We are going to improve a small protein binder one round at a time, and you can guess each answer before reading on. The target is a LysR substrate-binding domain-containing protein from Rathayibacter, possibly only one domain of it. What gets called binding here is a computed prediction, as are all the structures; nothing has been measured.

Target sequence: MSDEPETPDHEAASEPDDAIDAGPVLTVSLVPGVTPTKWTRVWGQRRPELPLRITVIGEHEQEEVLRDGRATLAFIRGVVGSADVSSIHLYDEQPVVVLWREHALADAEGVEVALLADEHLLQDPAQVPEWAALAAEIADGSRRPLPELRTLDDAVEQVAAGVGVLILPQSVARVHSRKDVVAVPVEGVAPTSVRLAWLTEEKSDDIEDFIGVVRGRSATTTRGTAATPKVESRAKAAKAKAREAREAAEKAGGGRKKPARSSAPKAIVRRTRKPRGR

The binder is a 93-residue helical minibinder, rich in arginine and lysine.

Starting binder sequence: SRRRRRAEELADLIIDILGQKMRRIKAKMAGMPKKTLKRYADFYRKVLRRLRRFMRRFRNNPYLYRRLRRLARRAERQLDEVERLIRRRERRQ

Predicted complex (target, then binder):
Amino acid sequence: MSDEPETPDHEAASEPDDAIDAGPVLTVSLVPGVTPTKWTRVWGQRRPELPLRITVIGEHEQEEVLRDGRATLAFIRGVVGSADVSSIHLYDEQPVVVLWREHALADAEGVEVALLADEHLLQDPAQVPEWAALAAEIADGSRRPLPELRTLDDAVEQVAAGVGVLILPQSVARVHSRKDVVAVPVEGVAPTSVRLAWLTEEKSDDIEDFIGVVRGRSATTTRGTAATPKVESRAKAAKAKAREAREAAEKAGGGRKKPARSSAPKAIVRRTRKPRGR
Amino acid sequence: SRRRRRAEELADLIIDILGQKMRRIKAKMAGMPKKTLKRYADFYRKVLRRLRRFMRRFRNNPYLYRRLRRLARRAERQLDEVERLIRRRERRQ
């Protein structure tokens, strides 16, 4: 596990010498590709006394950071895997295929997943079941185990070399962009959801305030009267009410609630290797 | 050096994976519609450009150079076949 930001200091409360000015912070983790700039600006305006500390973590530990206290809130990708974590849906992300720039499909405006059936996928096929069901390398047993790829940048380097392709959420592909690869929208693969998550038993006023910021609610209308539909119908109803409060915070994420669609459950990243040979 | 060894390992992987893809394409190309054949002709032209650059880069590694050259010759033959199939489709149209 890594904490890559160049923080000059730890934020442990037991460091009296260096932590003289260490007031409270609200720690929020992100998976790659999530861009919180609009929400952090709004939060800073509403709660300047409680600054955010933002950390980027891998999807593999996106829920664990809540349990071990590294974060109070987490932006996560996919379905929540455990009962002690609460979450709300924020938006869906378009899948794209990341291709070598000279790939025959590199100039397409979009591709159906079936056109990728003969490609080599540089990730766990379980992440993209729609492709796995069509994949020639799986059906004929020729799929090689993935090499030891420590980071997604390593996998993108192999795309750039012409070894294979990746099918990723659009924002993830954008974080890993290079001059020698392109990203093309994919049809026939379900979008990936991005959610905000927290430990159910640690719900607090600070968490509720942050939820209100992310949903675009004004401070005067968000608390107190939860008629509680679940899931998506609540999000749509809240979007209409929150629109007025969010006019000034539309730069990074667009004006308001994005037109996100949740269409299918998503598996979180896993690895499975072991092609079937004949 | 480590950088050189990594580049050679990557080239070896490219040869294997690309060879598998070309084999699958060849097994199916006779039944492909013209639009698909044109896409693969473009793929083979781009593959050949990359393979020739790799042959120059690895000219001092006889093992990789020979494998790259064999793959390039296969790609040339398969491109010729794809182009012949395209011309057959065009004569019927």

In the starting model, helices 1 and 2 do the work. Along helix 1, the binder's Leu10, Leu13, Ile14 and Ile17 lie against the target's Ala161, Val163 and His120. Around them sit charged pairs: binder Arg6 with target Glu157, Asp16 with Arg144, Lys21 with Glu119, and Lys28 with Asp118. Binder Arg24 hydrogen-bonds to Ser142 and to the backbone of Asp118. On helix 2, Arg39 rests on target Leu105, Lys46 on Trp100 and Glu102, and Arg50 on Trp100 and Ala161, with hydrogen bonds to the backbone of Ala160 and Ala161. This is our first parent sequence.

Round 1. Rate p.Arg24Tyr+p.Arg39Lys as a modification to the binder's predicted binding.

Result: Harmful, most likely; the pair ranks plainly worse, and the parent sequence stays. Arg24, on helix 1, had hydrogen bonds to Ser142 and the Asp118 backbone, while Arg39, on helix 2, lay against Leu105. With both replaced, the model no longer settles on a pose we can trust, so new contacts can't be read. Tyrosine gives up arginine's positive charge, a likely handicap beside Asp118, but the pair alone can't say which substitution matters.

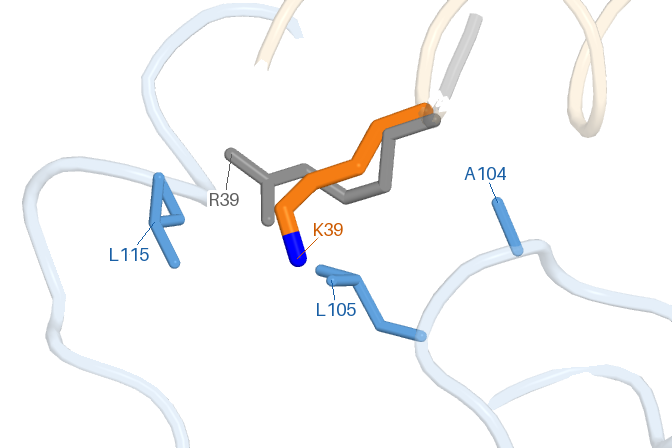
Close-up of p.Arg39Lys laid onto the earlier design's pose, with the old side chain in gray, the new one in orange and target residues Ala104, Leu105 and Leu115 in blue. Throughout, dashed lines are the polar contacts of just the one model drawn; a bond that most other predictions lack is treated as absent in the text.

Round 2. Can the p.Arg24Tyr variant, on its own, out-bind the parent sequence in the predictions?

Result: No, it falls short, again by a plain margin, and it is not carried forward. So this helix 1 substitution is enough to do harm without any change at Arg39. The old hydrogen bonds to Ser142 and the Asp118 backbone have no readable replacement, because the pose is uncertain. The likely reason is the lost positive charge in an acidic neighborhood.

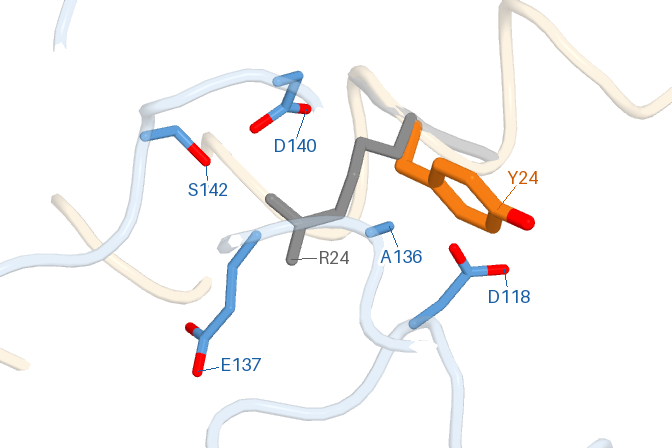
Close-up of p.Arg24Tyr laid onto the earlier design's pose, with target residues Asp118, Ala136, Glu137, Asp140 and Ser142.

Round 3. Does p.Arg24Gly+p.Lys28Leu make this binder a better binder, as modelled?

Result: No, a worse one, and the parent sequence is kept. Both positions are on helix 1 and both face Asp118: Arg24 through a hydrogen bond to its backbone, Lys28 through a salt bridge. Glycine has no side chain to reach with, and leucine has no charge to pair. Losing two positive charges near an aspartate probably hurts, though the model gives no dependable new pose and the two effects can't be separated.

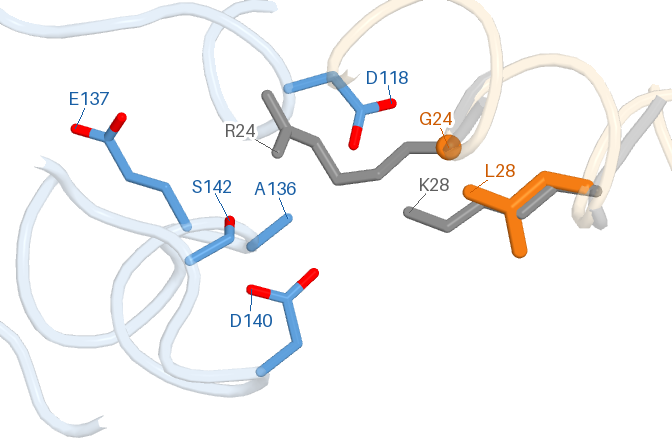
Close-up of p.Arg24Gly+p.Lys28Leu laid onto the earlier design's pose, with target residues Asp118, Ala136, Glu137, Asp140 and Ser142.

Round 4. Does the p.Lys21Arg+p.Arg50Trp variant show enhanced predicted affinity over the parent sequence?

Result: No, diminished, so neither substitution is kept. Lys21, on helix 1, made a salt bridge with Glu119. Arg50, on helix 2, lay on Trp100 and Ala161 and hydrogen-bonded to the backbone of Ala160 and Ala161. Tryptophan could offer a broad aromatic face to Trp100, but it can't replace arginine's charge or its several hydrogen bonds, which may be part of the cost. The new pose is too unsure to check, and the blame is shared for now.

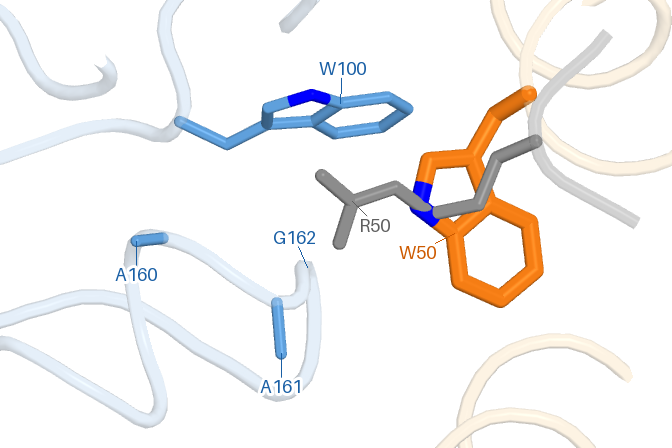
Close-up of p.Arg50Trp, with target residues Trp100, Ala160, Ala161 and Gly162.

Round 5. I only have budget for variants predicted to improve binding. Does p.Lys21Arg qualify?

Result: It doesn't; predicted binding goes down, and the parent sequence stands. This is a useful surprise, because arginine keeps the positive charge that lysine used to pair with Glu119. Charge alone therefore can't explain the result. Arginine's larger, flatter head group may fit less well here, but with no trustworthy pose for the variant, that is only a guess. It also means the previous round's loss need not come from the tryptophan.

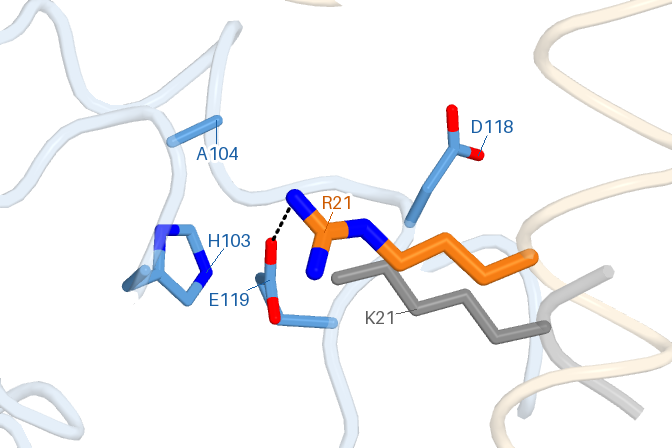
Close-up of p.Lys21Arg, with target residues His103, Ala104, Asp118 and Glu119.

Round 6. Rate p.Lys46Leu+p.Arg49Tyr as a modification to the binder's predicted binding.

Result: Harmful, most likely, and not carried forward. On helix 2, Lys46 lay against Trp100 and Glu102, while its neighbor Arg49 made only marginal contact with Glu102. The pair removes two positive charges near that glutamate, a plausible reason for the drop. The variant's own contacts can't be read with confidence, and nothing here divides the loss between the two positions.

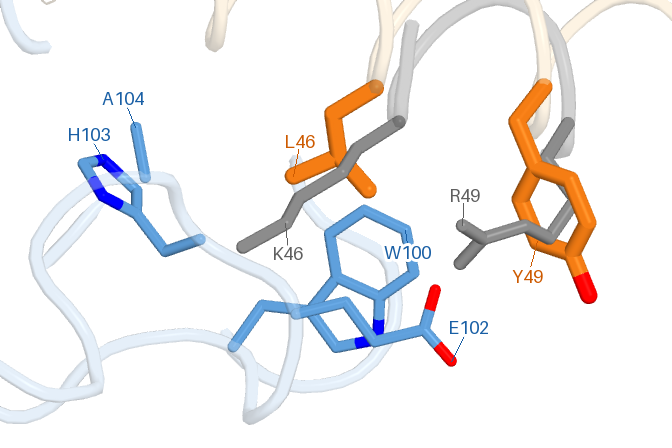
Close-up of p.Lys46Leu+p.Arg49Tyr, with target residues Trp100, Glu102, His103 and Ala104.

Round 7. Can the p.Asp42Leu variant out-bind the parent sequence in the predictions?

Result: Yes, it can, and by a plain margin, so p.Asp42Leu joins the parent sequence. Asp42, on helix 2, had no steady partner on the target; Leu42 now rests against Glu102. A likely benefit is removing a negative charge from the neighborhood of that glutamate. The whole pose also shifts: on helix 1, Asp12 gains a salt bridge with Arg144, Leu13 touches Arg144, and Gln20 touches Ser142.

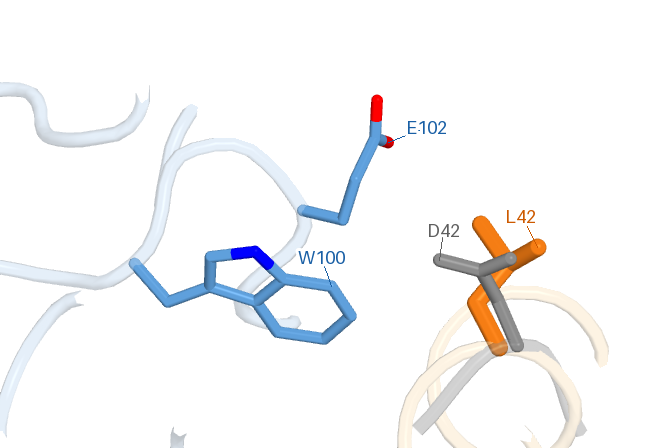
Close-up of p.Asp42Leu, the old binder laid onto the new pose, with target residues Trp100 and Glu102.

Round 8. Does p.Phe43Ser make this binder a better binder, as modelled?

Result: No, it's no different, and the parent sequence is unchanged. Phe43, on helix 2, only grazed Trp100 and Gly162, so there was little contact to lose; Ser43 sits against Ala104 instead. The pose moves and the exchanges look balanced. Lys46 gains contact with Glu102 and Gln20 gains a hydrogen bond to Ser142, but Asp12 loses its salt bridge with Arg144 and Leu13 trades Pro147 for Val163.

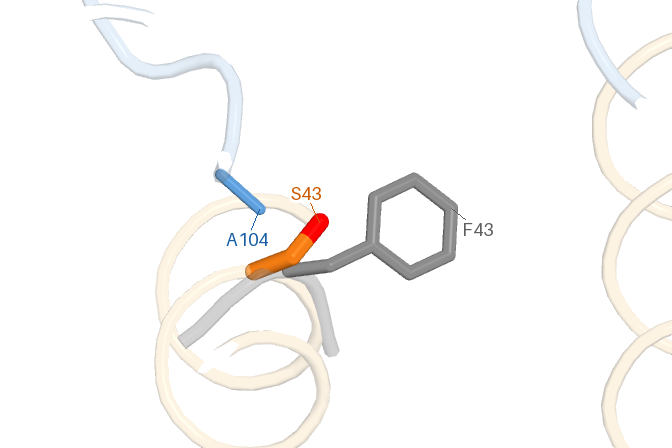
Close-up of p.Phe43Ser, the old binder laid onto the new pose, with target residue Ala104.

Round 9. Does the p.Arg24Tyr variant, now tried with Leu42 in place, show enhanced predicted affinity over the parent sequence?

Result: No, diminished, and this time by a large margin. Arg24 stays. In the current pose it lies against Asp118 and Ala136 and forms a salt bridge with Asp140. Tyrosine can't make that charged pair, which probably accounts for much of the fall. The variant has no dependable pose to show what it does instead.

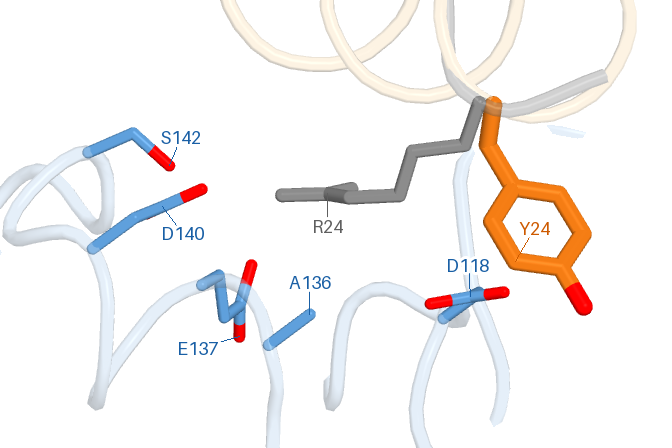
Close-up of p.Arg24Tyr laid onto the earlier design's pose, with target residues Asp118, Ala136, Glu137, Asp140 and Ser142.

Round 10. I only have budget for variants predicted to improve binding. Does p.Leu42Gln qualify?

Result: It doesn't; predicted binding goes down, and Leu42 remains. Leucine had been lying against Glu102 from helix 2. Glutamine is of similar size but polar and uncharged, so it offers neither leucine's greasy surface nor a charge to pair with the glutamate. That may be why it does poorly, although the model's pose is too uncertain to confirm it.

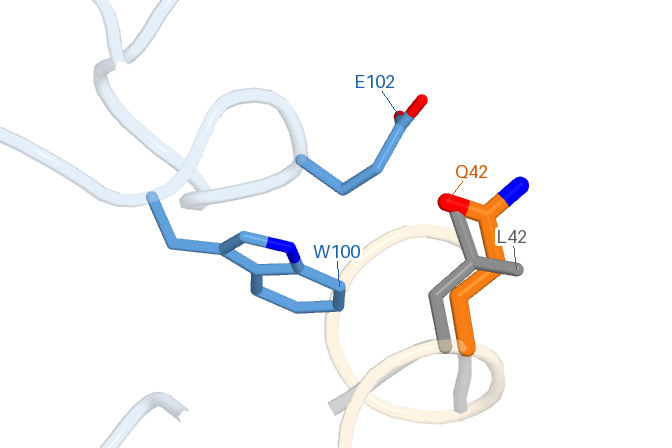
Close-up of p.Leu42Gln laid onto the earlier design's pose, with target residues Trp100 and Glu102.

Round 11. Rate p.Ile17Val as a modification to the binder's predicted binding.

Result: Harmful, most likely, so Ile17 is kept. On helix 1, valine touches the same two target residues as isoleucine did, His120 and Val163. It is one carbon smaller, though, and probably fills the space less fully. Nearby, Leu13 loses its contact with Arg144, while Gln20 swaps its packing against Ser142 for a hydrogen bond to it.

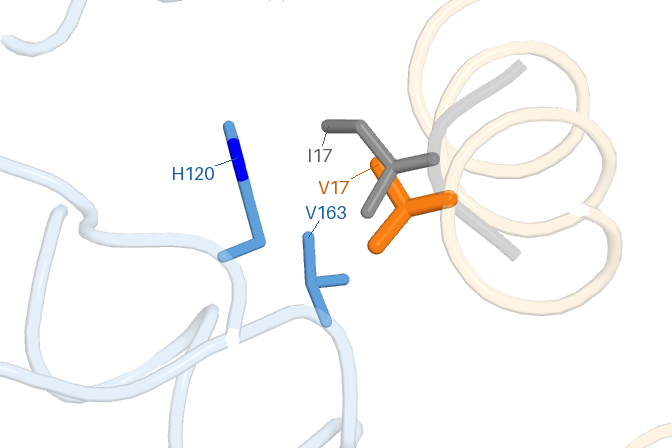
Close-up of p.Ile17Val, with target residues His120 and Val163.

Round 12. Can the p.Gln20Asn variant out-bind the parent sequence in the predictions?

Result: Yes, it can, and by a large margin; Asn20 is carried forward. Its own contacts don't explain this. Gln20, on helix 1, lay against Ser142, and the shorter Asn20 only just reaches it. The gains appear elsewhere: Leu10 meets Pro147, and Arg39 on helix 2 hydrogen-bonds to the backbone of Arg101 and Glu102. Perhaps a smaller side chain lets the helices settle more closely, but that is an inference.

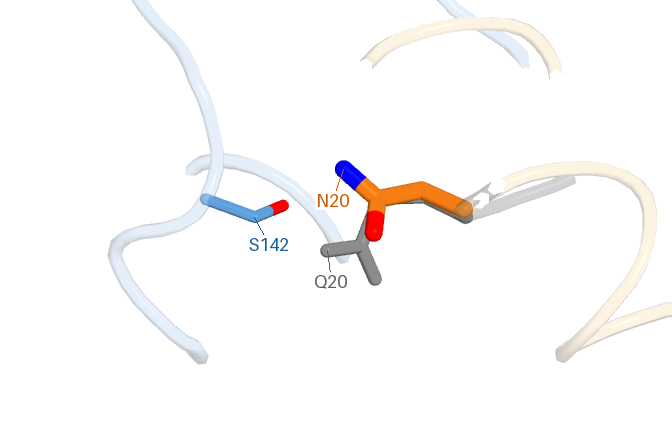
Close-up of p.Gln20Asn, with target residue Ser142.

Round 13. Does p.Leu10Phe+p.Leu13Ala make this binder a better binder, as modelled?

Result: Yes, it does, plainly, and both substitutions enter the parent sequence. On helix 1, Phe10 covers Leu146 as well as Pro147, while the small Ala13 touches Arg144 and Leu146 where leucine touched Arg144 and Pro147. Ile14 and Ile17 now reach Leu146 too, and Asn20 hydrogen-bonds to the Ser142 backbone. Arg50 gives up its contact with Ala161. Greater apolar contact around Leu146 is the likely gain, but the pair must share the credit.

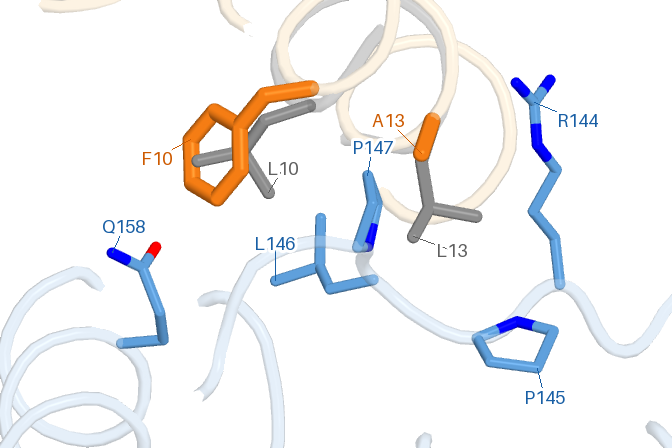
Close-up of p.Leu10Phe+p.Leu13Ala, with target residues Arg144, Pro145, Leu146, Pro147 and Gln158.

Round 14. Does the p.Leu42Lys variant show enhanced predicted affinity over the parent sequence?

Result: No, comparable, so Leu42 stays. Lysine keeps the contact with Glu102 and adds a salt bridge to it. Ile17 also gains contact with Arg144, and binder Arg67 no longer sits near that like-charged residue. On contacts alone you might expect a gain. Perhaps the new charged pair merely offsets the loss of leucine's apolar surface.

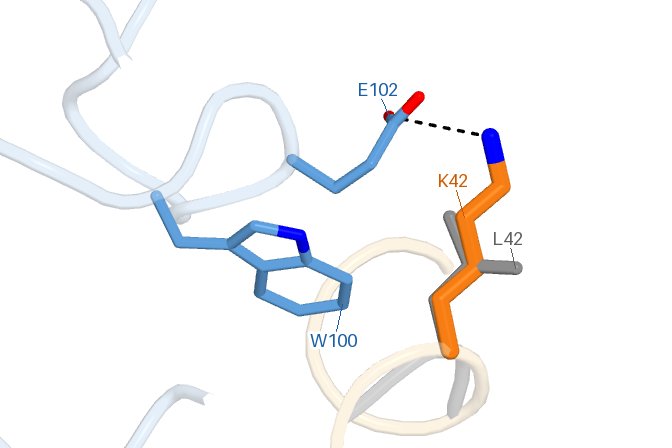
Close-up of p.Leu42Lys, with target residues Trp100 and Glu102.

The best design overall is therefore the parent sequence after round 13. It carries p.Leu10Phe+p.Leu13Ala+p.Gln20Asn+p.Asp42Leu and is predicted to bind far better than the start.

Final binder sequence: SRRRRRAEEFADAIIDILGNKMRRIKAKMAGMPKKTLKRYALFYRKVLRRLRRFMRRFRNNPYLYRRLRRLARRAERQLDEVERLIRRRERRQ

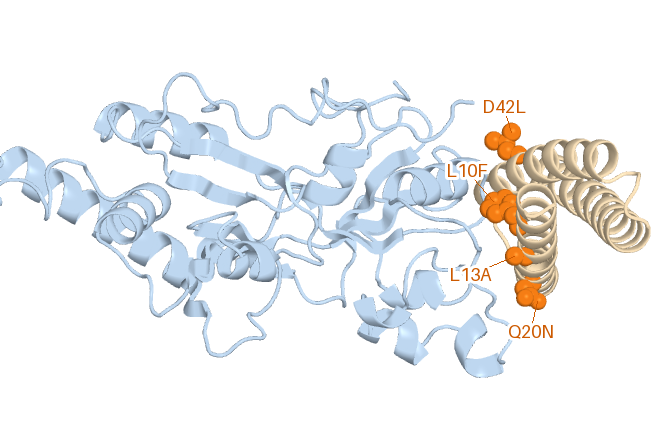
The whole final complex, with the target in pale blue, the binder in pale orange, and the side chains that differ from the start as orange spheres.

So what does this target want from a binder? The predictions favor an apolar strip on helix 1 flanked by well-placed charges. Phe10, Ala13, Ile14 and Ile17 meet the target's Leu146, Pro147 and Val163. Position 17 favors the full size of isoleucine over valine; large at 10 and small at 13 is supported only as a pair.

Position 24 wants arginine, which in the final model pairs with Asp140 and hydrogen-bonds to Ser142. Tyrosine fails there in both backgrounds. Position 21 wants lysine specifically, facing Glu119, since even arginine does worse. Position 20 favors asparagine over glutamine, for reasons the contacts leave open.

On helix 2, position 42 beside Glu102 accepts leucine or lysine about equally, but not aspartate or glutamine. Position 43 tolerates serine. Keeping Lys28, Arg39, Lys46 and Arg50 looks sensible given their modelled contacts with the target's acidic residues, backbone and Trp100, but they were changed only alongside other residues, so their individual worth is untested. Above all, avoid stripping positive charge from the stretch facing Asp118 and Asp140, and don't assume that matching charge guarantees a matching fit.